# Nanobody designs against a Rhizobiaceae response regulator

The target is a response regulator from Rhizobiaceae.

Target sequence: MYSRTVLVVDDEPLIRMLLMEALEDEGFHVLEASNVLEAVVVFGTHDIDALVTDVDMPGPLNGFDLVDLVAKQGRRIAIVVTSGRHLGGDRVLPSSSKFLPKPYLISEVVEALAEVVPIETSLAS

Starting nanobody, numbered sequentially rather than by an antibody scheme: DVQLVESGGGLVQPGGSLRLSCAASGFVSSIGIMGWFRQAPGKEREFIGGINVRRGKTYYAVSVKGRFTISRDNSKNTLYLQMNSLRPEDTAVYYCAAVRDTLIGSKGAQYYWGQGTLVTVSS

Predicted complex (target, then binder):
Amino acid sequence: MYSRTVLVVDDEPLIRMLLMEALEDEGFHVLEASNVLEAVVVFGTHDIDALVTDVDMPGPLNGFDLVDLVAKQGRRIAIVVTSGRHLGGDRVLPSSSKFLPKPYLISEVVEALAEVVPIETSLAS
Amino acid sequence: DVQLVESGGGLVQPGGSLRLSCAASGFVSSIGIMGWFRQAPGKEREFIGGINVRRGKTYYAVSVKGRFTISRDNSKNTLYLQMNSLRPEDTAVYYCAAVRDTLIGSKGAQYYWGQGTLVTVSS
């Protein structure tokens, strides 16, 4: 059986922990990063099936920049973007992406991922 | 409403140990994660580690891994931080924090914070 691997990127450590544990409860294998640069390293060294990223993070790059970098790889990566910012009219997210504006429930992140990354391990005991 | 009260801070020599406590009271039923942060003078608040209230899984910052241990007594709603092998750079005000497991607001997590307890590591 194969578990889908999700990278969770959020600079708030306790929020990141909440997200990771909620996704692990749903059967995902979960990796973490606290900023865009760290996330790029994880993405380059692991097979990632989905990305959950916040937009506003410290440093020179934000979550939209991370989405753009991931999209340039040409692989279909499921993406959930959580943001307190409104999605601007000229920004287009990749296909298989969901935008989840704040305020949001942790369960909404799980639901959004389930819509774009079905778990294929449902037949395992 | 949630109230967090830290205790156990004080003066300790390098190499020594301290145990901090954080008692949670009030409306505690939906706290999902509790954690410890510290803030040295003139520096930003630094994450130390956290614990999932229900499952007991712990997380630690690299700077304290192996020296600090987080635990929780669920029957007393009390979070602990055991600090060993203390160094002068561990001198800071230590804060307990909690977040609920349901809703994430537009300005990040809605953290509940204690008032802090001072730890001074000095010879």
């Amino acid at each position: 059986m194969y578990s889908r691997t999700v990278l969770v990127v959020d600079d708030e450590p306790l929020i990141r922990m909440l997200l990771m544990e909620a996704l692990e409860d749903e059967g995902f294998h979960v990796l973490e990063a606290s900023n865009v640069l760290e996330a790029v390293v994880v993405f380059g060294t692991h097979d990632i099936d989905a990305l959950v990223t916040d937009v506003d993070m410290p440093g020179p790059l934000n979550g939209f920049d991370l989405v753009d970098l991931v999209a340039k790889q040409g692989r279909r990566i499921a993406i959930v973007v959580t943001s307190g910012r409104h999605l601007g009219g000229d920004r287009v997210l990749p296909s298989s992406s969901k935008f989840l504006p704040k305020p949001y429930l942790i369960s909404e992140v799980v639901e959004a991922l389930a819509e774009v990354v079905p778990i294929e391990t449902s037949l395992a005991s | 409403d949630v109230q967090l009260v830290e205790s156990g801070g004080g003066l300790v020599q390098p190499g020594g140990s301290l145990r901090l406590s954080c008692a949670a009271s009030g409306f505690v039923s939906s706290i999902g994660i509790m954690g410890w942060f510290r803030q040295a003078p003139g520096k930003e608040r630094e994450f130390i580690g956290g614990i999932n209230v229900r499952r007991g899984k712990t997380y630690y910052a690299v700077s304290v891994k192996g020296r600090f241990t987080i635990s929780r007594d669920n029957s007393k709603n009390t979070l602990y931080l055991q600090m060993n092998s203390l160094r002068p750079e561990d001198t800071a005000v230590y804060y307990c924090a909690a977040v609920r497991d349901t809703l994430i607001g537009s300005k990040g997590a809605q953290y509940y914070w204690g008032q802090g307890t001072l730890v001074t590591v000095s010879s």

All structures and binding outcomes here are computed predictions, with no experiment behind them.

## G50V

Compared with the starting design, G50V produces much looser predicted binding. The binder's G50, in CDR2, only grazes target M17, and with valine there the complex cannot be modelled reliably. A branched side chain may not fit where glycine lies so near the target helix. The starting design remains the running best.

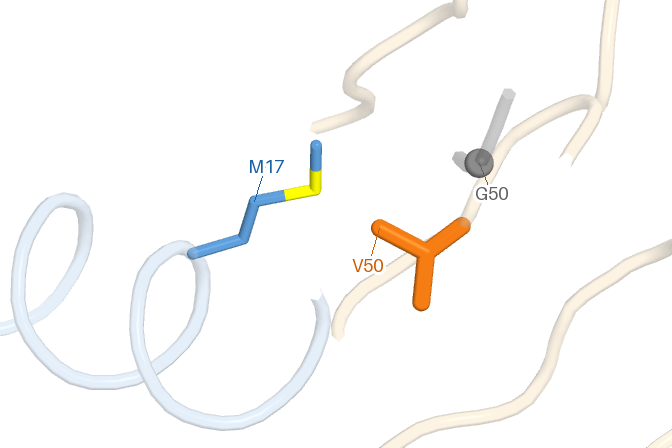
G50V beside target M17, with the old side chain in gray, the new one in orange and the target in blue. These views use one predicted model apiece and draw its polar contacts as dashes; the description keeps to bonds found in a majority of the models.

## G35A+A97E+Y111V

The predicted verdict on G35A+A97E+Y111V is a large loss. In the running best, binder G35 and A97 lie at the edge of target L14, while binder Y111 rests against that leucine and hydrogen-bonds to target E12. The edited binder has no dependable placement. Valine cannot make the tyrosine's hydrogen bond, and glutamate brings charge near a nonpolar residue, but the effects cannot be separated. The edits are dropped.

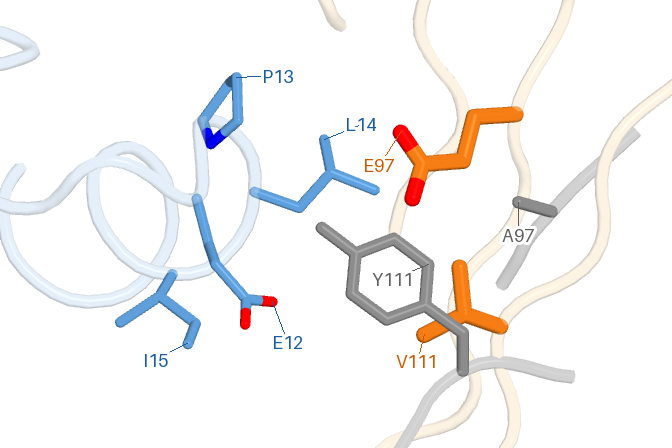
Y111V and A97E with target E12, P13, L14 and I15.

## I33D+R55A+V99W

When introduced into this binder, I33D+R55A+V99W severely impairs predicted binding. Beforehand, binder I33 and V99 together cover target L14, M17 and L18, and binder R55 forms a salt bridge with target D25. Afterwards, the binding mode is uncertain. Charge on a hydrophobic patch, a missing salt bridge and tryptophan's bulk could each contribute, and none of the edits is kept.

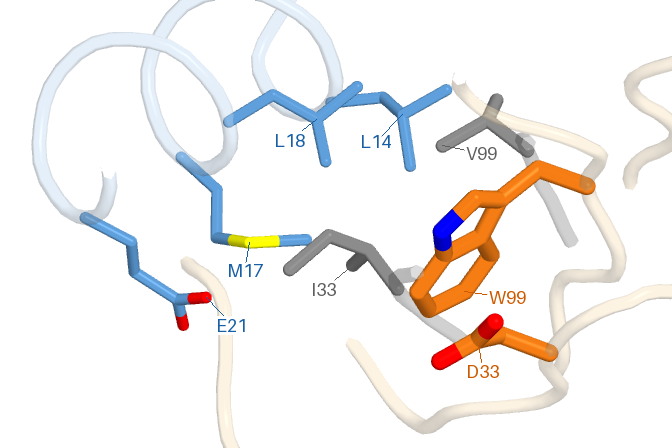
V99W and I33D with target L14, M17, L18 and E21.

## G50F

Following G50F, the modelled complex shows greatly impaired binding. As with valine, replacing the binder's glycine next to target M17 leaves no trustworthy arrangement of the chains. Both replacements are hydrophobic and should suit methionine chemically, so lack of room, or a backbone that needs glycine, is the likelier cause. G50 stays.

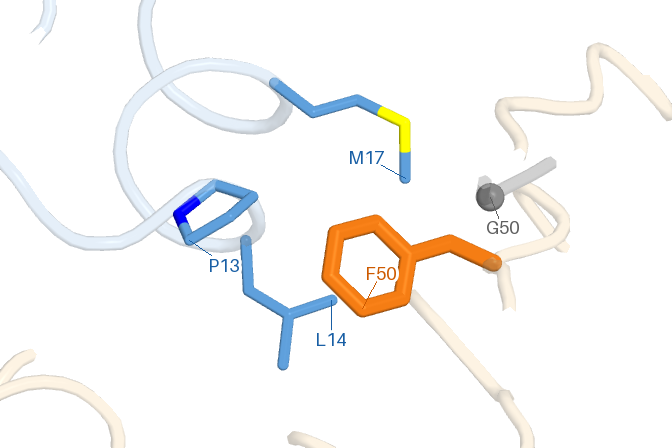
G50F with target P13, L14 and M17.

## K57R

With K57R, predicted binding improves. This CDR2 residue forms a salt bridge with target E24 as either lysine or arginine, so the contacts alone do not explain the gain. Arginine's longer reach and flat guanidinium group may engage the carboxylate with better geometry. This design becomes the running best.

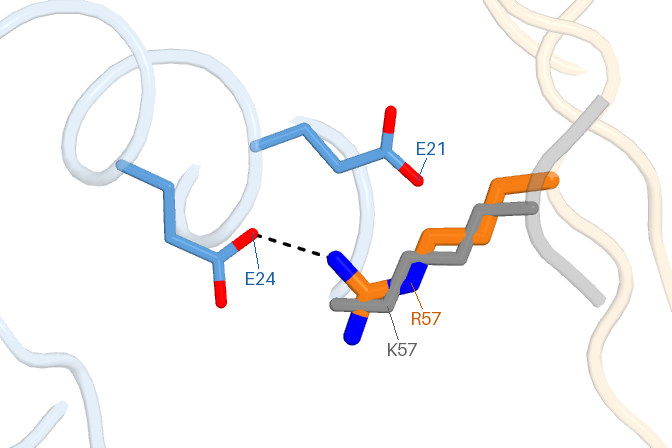
K57R with target E21 and E24.

## R57Y+R100I+L103I

With R57Y+R100I+L103I, affinity is expected to decrease sharply. Tyrosine at binder position 57 loses the salt bridge to target E24 and finds no stable partner. In CDR3, L103 spans target P103, Y104 and L105, whereas isoleucine retains only L105. Binder position 100 stays marginal to target L18, and binder V99 loses its contact with that leucine. The lost charge pair and reduced packing probably both matter, and the edits are discarded.

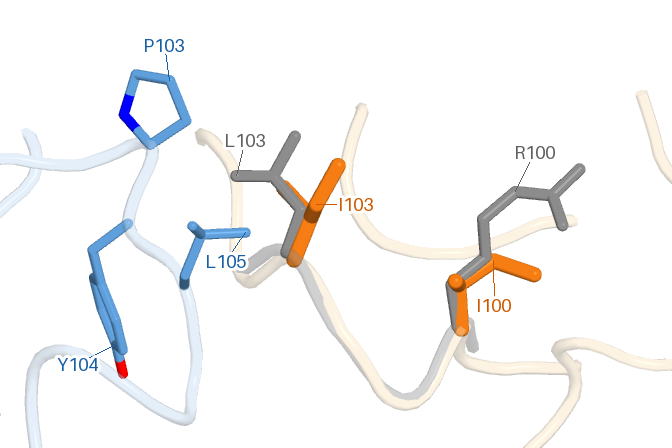
L103I and R100I with target P103, Y104 and L105.

## R57L

Compared with the running best, R57L produces looser predicted binding. Leucine gives up the salt bridge to target E24 and merely brushes target E21. This isolated edit suggests that the acidic side of the helix prefers a positive partner to a nonpolar one. The binder keeps R57.

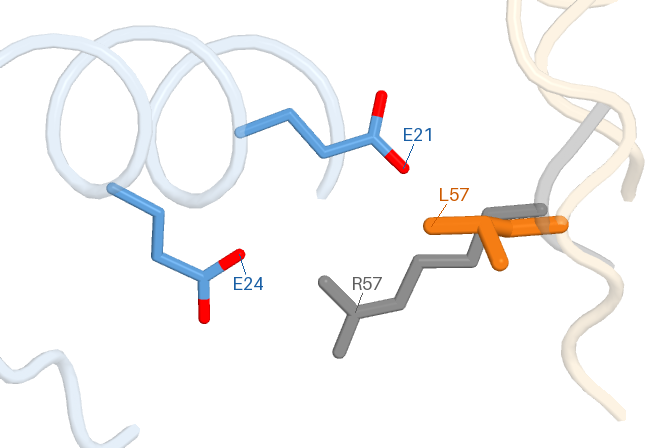
R57L with target E21 and E24.

## Y59M+I104L+K107Y

For Y59M+I104L+K107Y, the computed verdict is a loss. Binder M59 still meets target M17 but lacks the tyrosine's hydrogen bond to target E21, which binder R57 now engages. Leucine at binder position 104 preserves the contacts with target I15, Y104 and I106.

Replacing binder K107 removes salt bridges to target D11 and E12, and the backbone hydrogen bond from binder T102 to target I106 also disappears. These polar losses plausibly account for the result, though no edit is isolated. The running best is unchanged.

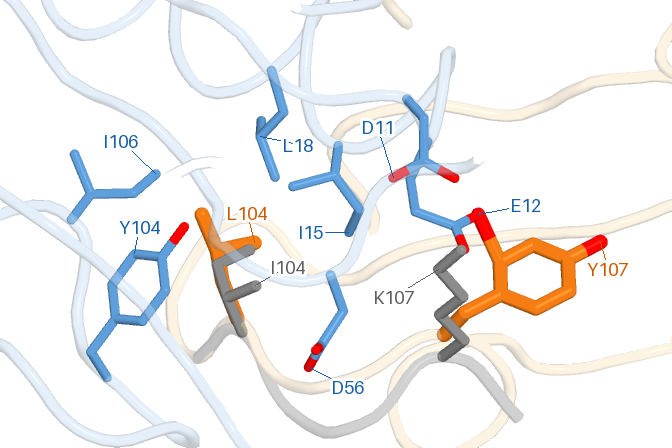
I104L and K107Y with target D11, E12, I15, Y104 and I106.

## Y111W

Introducing Y111W impairs predicted binding to the target. Tryptophan lies against target E12, L14 and I15 as tyrosine does, but makes no hydrogen bond to E12. Nearby, binder K107 loses its salt bridge to target D11, and binder Q110 parts from target I15. The tyrosine hydroxyl appears useful, and the larger ring may disturb its neighbors. Y111 is retained.

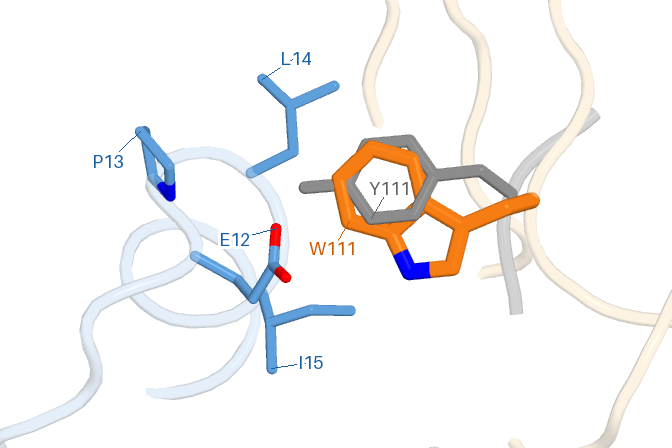
Y111W with target E12, P13, L14 and I15.

## R55Y+G105A+Y111D

Following R55Y+G105A+Y111D, the complex shows impaired binding in the prediction. Binder Y55 only skims target D25, where arginine makes a salt bridge. Binder D111 loses the tyrosine's hold on target E12, L14 and I15, perhaps because it is short and shares the charge of E12. Alanine at binder position 105, like glycine, hardly reaches target K102 and P103. The edits are not carried forward.

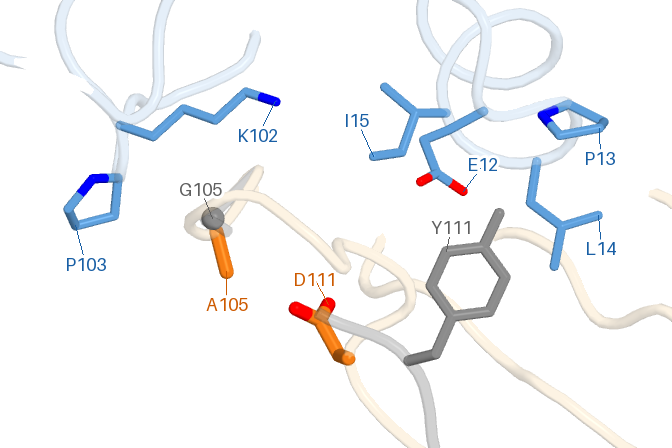
Y111D and G105A with target E12, L14, I15, K102 and P103.

## V99M+T102D+G105Q

In the case of V99M+T102D+G105Q, predicted binding improves greatly. Binder M99 keeps valine's contacts with target L14 and L18 and extends to I15, which binder Y111 relinquishes. Binder D102 preserves the backbone hydrogen bond to target I106, and binder Q105 remains peripheral. Binder I104 also gains contact with target K102.

The flexible methionine may fill the hydrophobic patch better, and the other edits may settle the CDR3 loop, but their shares are unresolved here. All three enter the running best.

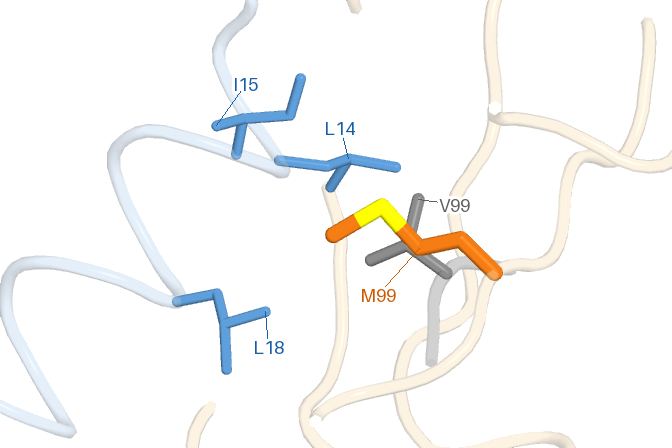
V99M with target L14, I15 and L18.

## Y59M+S106P+Q110L

After Y59M+S106P+Q110L, affinity is predicted to increase. Binder M59 trades the hydrogen bond to target E21 for nonpolar contact across P13, L14 and M17. Binder P106 sits against target K102 and P103, where serine makes little contact, and binder L110 adds target E12 to the existing contact with I15.

The new packing seems to outweigh the withdrawal of binder F37 from target L14 and of binder M99 from L14 and I15. Y59M also appears in an earlier, losing combination, so its own value is unclear. This design becomes the running best.

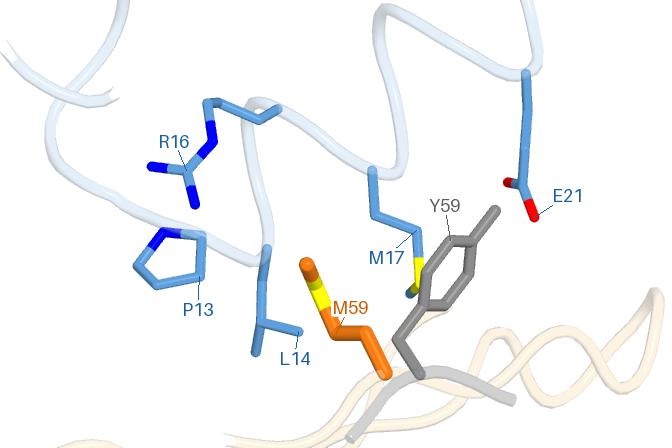
Y59M with target P13, L14, R16, M17 and E21.

## D102I

Relative to the running best, D102I produces much looser modelled binding. The backbone hydrogen bond to target I106 survives. Elsewhere, binder I33 and M99 gain hydrophobic contacts, while binder R57, D101 and I104 lose touch with target M17, L18 and K102, respectively. These mixed shifts do not explain so large a drop. A short acidic side chain may support the loop's shape or electrostatics, and D102 stays.

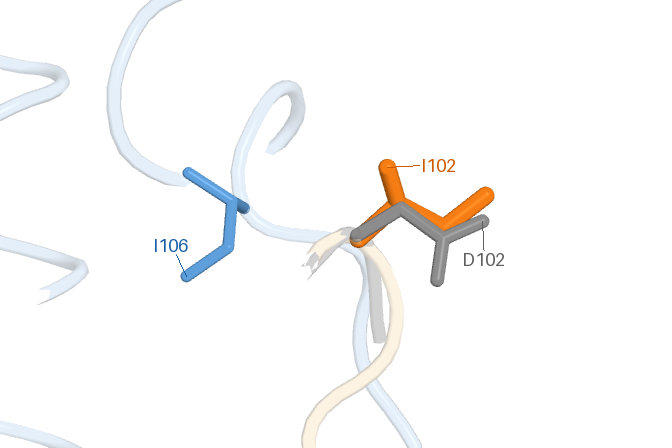
D102I with target I106.

## I104V

The predicted verdict on I104V is neutral. Valine keeps the backbone hydrogen bond to target Y104 and the packing against target I15, K102 and Y104, though it no longer reaches I106. Binder D101 also loses contact with target L18. The position appears to tolerate a slightly smaller branched residue, but without a gain the running best keeps isoleucine.

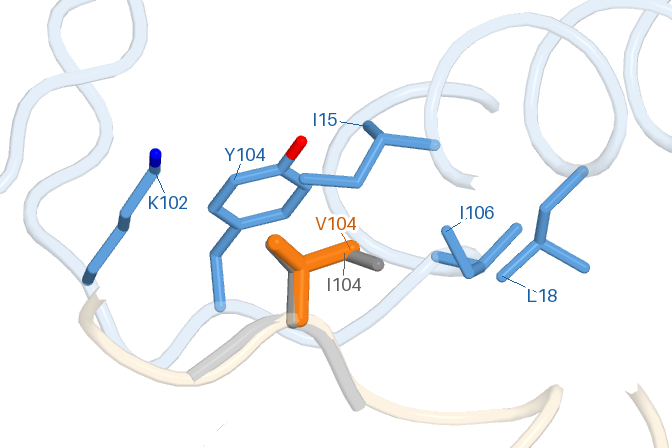
I104V with target I15, L18, K102, Y104 and I106.

## I51Y+I104W+Y111R

Once introduced, I51Y+I104W+Y111R strongly impairs predicted binding. In the running best, binder I51 scarcely meets target M17, binder I104 nestles among target I15, K102, Y104 and I106, and binder Y111 engages target E12 and L14. No reliable complex emerges after the edits. Tryptophan may overfill its site, although either of the other changes could also be responsible. All are dropped.

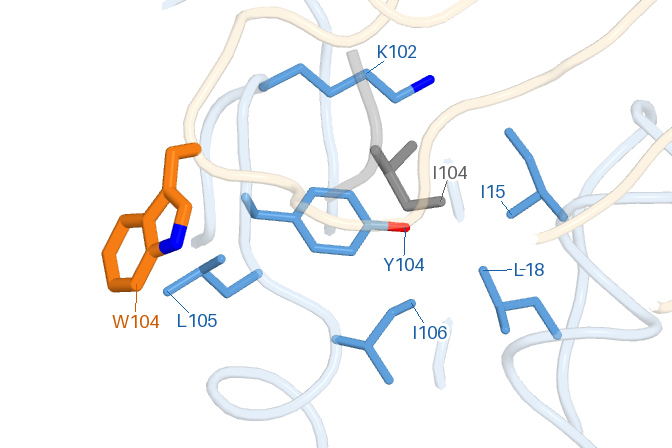
I104W laid onto the earlier design's pose, with target I15, L18, K102, Y104, L105 and I106.

## D102E+L103V+Y111H

Following D102E+L103V+Y111H, the computed complex shows much weaker binding. Binder E102 retains the backbone bond to target I106, but binder V103 falls almost out of reach of target P103, Y104 and L105. Binder H111 keeps the hydrogen bond to target E12 while losing L14. Reduced packing by the smaller side chains is a plausible cause, and the longer acid may contribute. The running best stands.

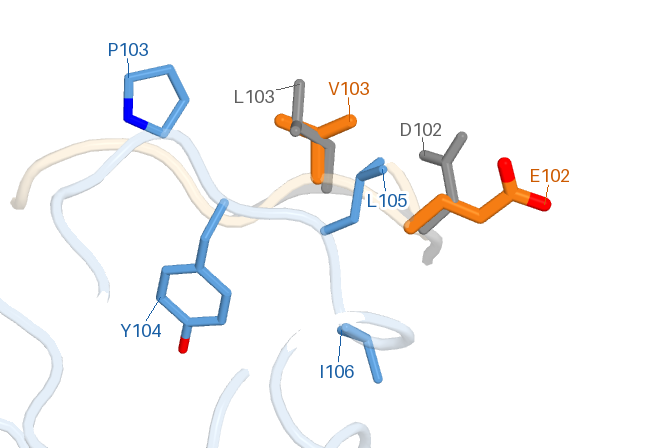
L103V and D102E with target P103, Y104, L105 and I106.

## D102T+L103T+Q105P

With D102T+L103T+Q105P, predicted affinity falls steeply. Binder T102 maintains the backbone bond to target I106, and binder P105 stays at the fringe of target K102 and P103. Binder T103 loses most of leucine's contact with target P103, Y104 and L105. Like isoleucine and valine, threonine branches close to the backbone and may lack the necessary reach, though removing D102 could also be costly. The edits are not kept.

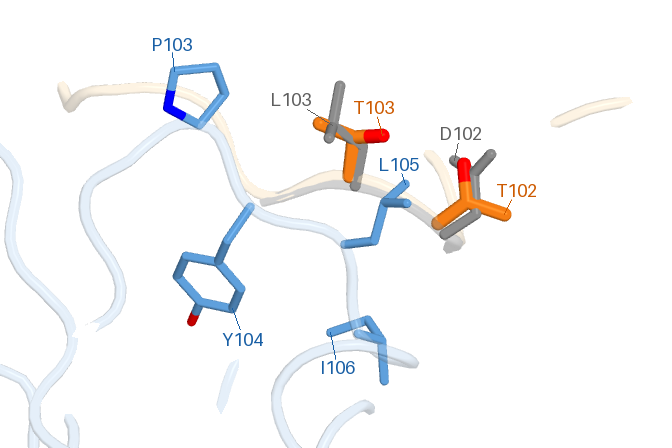
L103T and D102T with target P103, Y104, L105 and I106.

## The resulting design

The best design overall carries K57R+Y59M+V99M+T102D+G105Q+S106P+Q110L. Its predicted binding is far better than that of the starting nanobody, and its interface is modelled with confidence.

Final sequence: DVQLVESGGGLVQPGGSLRLSCAASGFVSSIGIMGWFRQAPGKEREFIGGINVRRGRTMYAVSVKGRFTISRDNSKNTLYLQMNSLRPEDTAVYYCAAMRDDLIQPKGALYYWGQGTLVTVSS

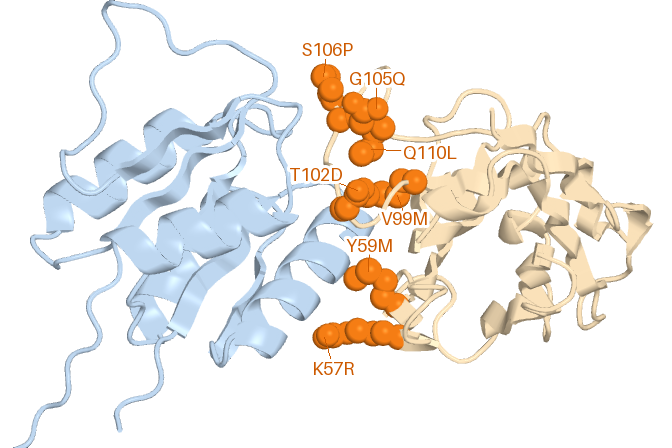
The final complex, with the target in pale blue, the binder in pale orange and the side chains that differ from the start as orange spheres.

## What this target wants from a binder

The predictions favor nonpolar cover for the target's helical patch of P13, L14, I15, M17 and L18, supplied by binder I33, F47, M59, L110 and Y111. The surrounding acids favor positive or hydrogen-bonding partners. Binder R55 pairs with target D25, R57 with E24 and K107 with D11, while binder N52 and Y111 hydrogen-bond to target E21 and E12. Single edits support arginine over lysine or leucine at binder position 57, and tyrosine over tryptophan at 111.

Along target residues 102 to 106, the predictions favor a CDR3 that combines backbone hydrogen bonds with close packing. In the binder, this means aspartate at 102, leucine at 103 and isoleucine or valine at 104. Binder M59, M99, Q105, P106 and L110 are supported only as parts of combinations.

The predictions disfavor bulk at binder position 50, isoleucine at 102 and removal of the salt-bridging positive charges. On the weaker evidence of combined edits, they also disfavor β-branched residues at 103, tryptophan at 99 or 104, and new acids at 33, 97 or 111, facing the target's hydrophobic patch.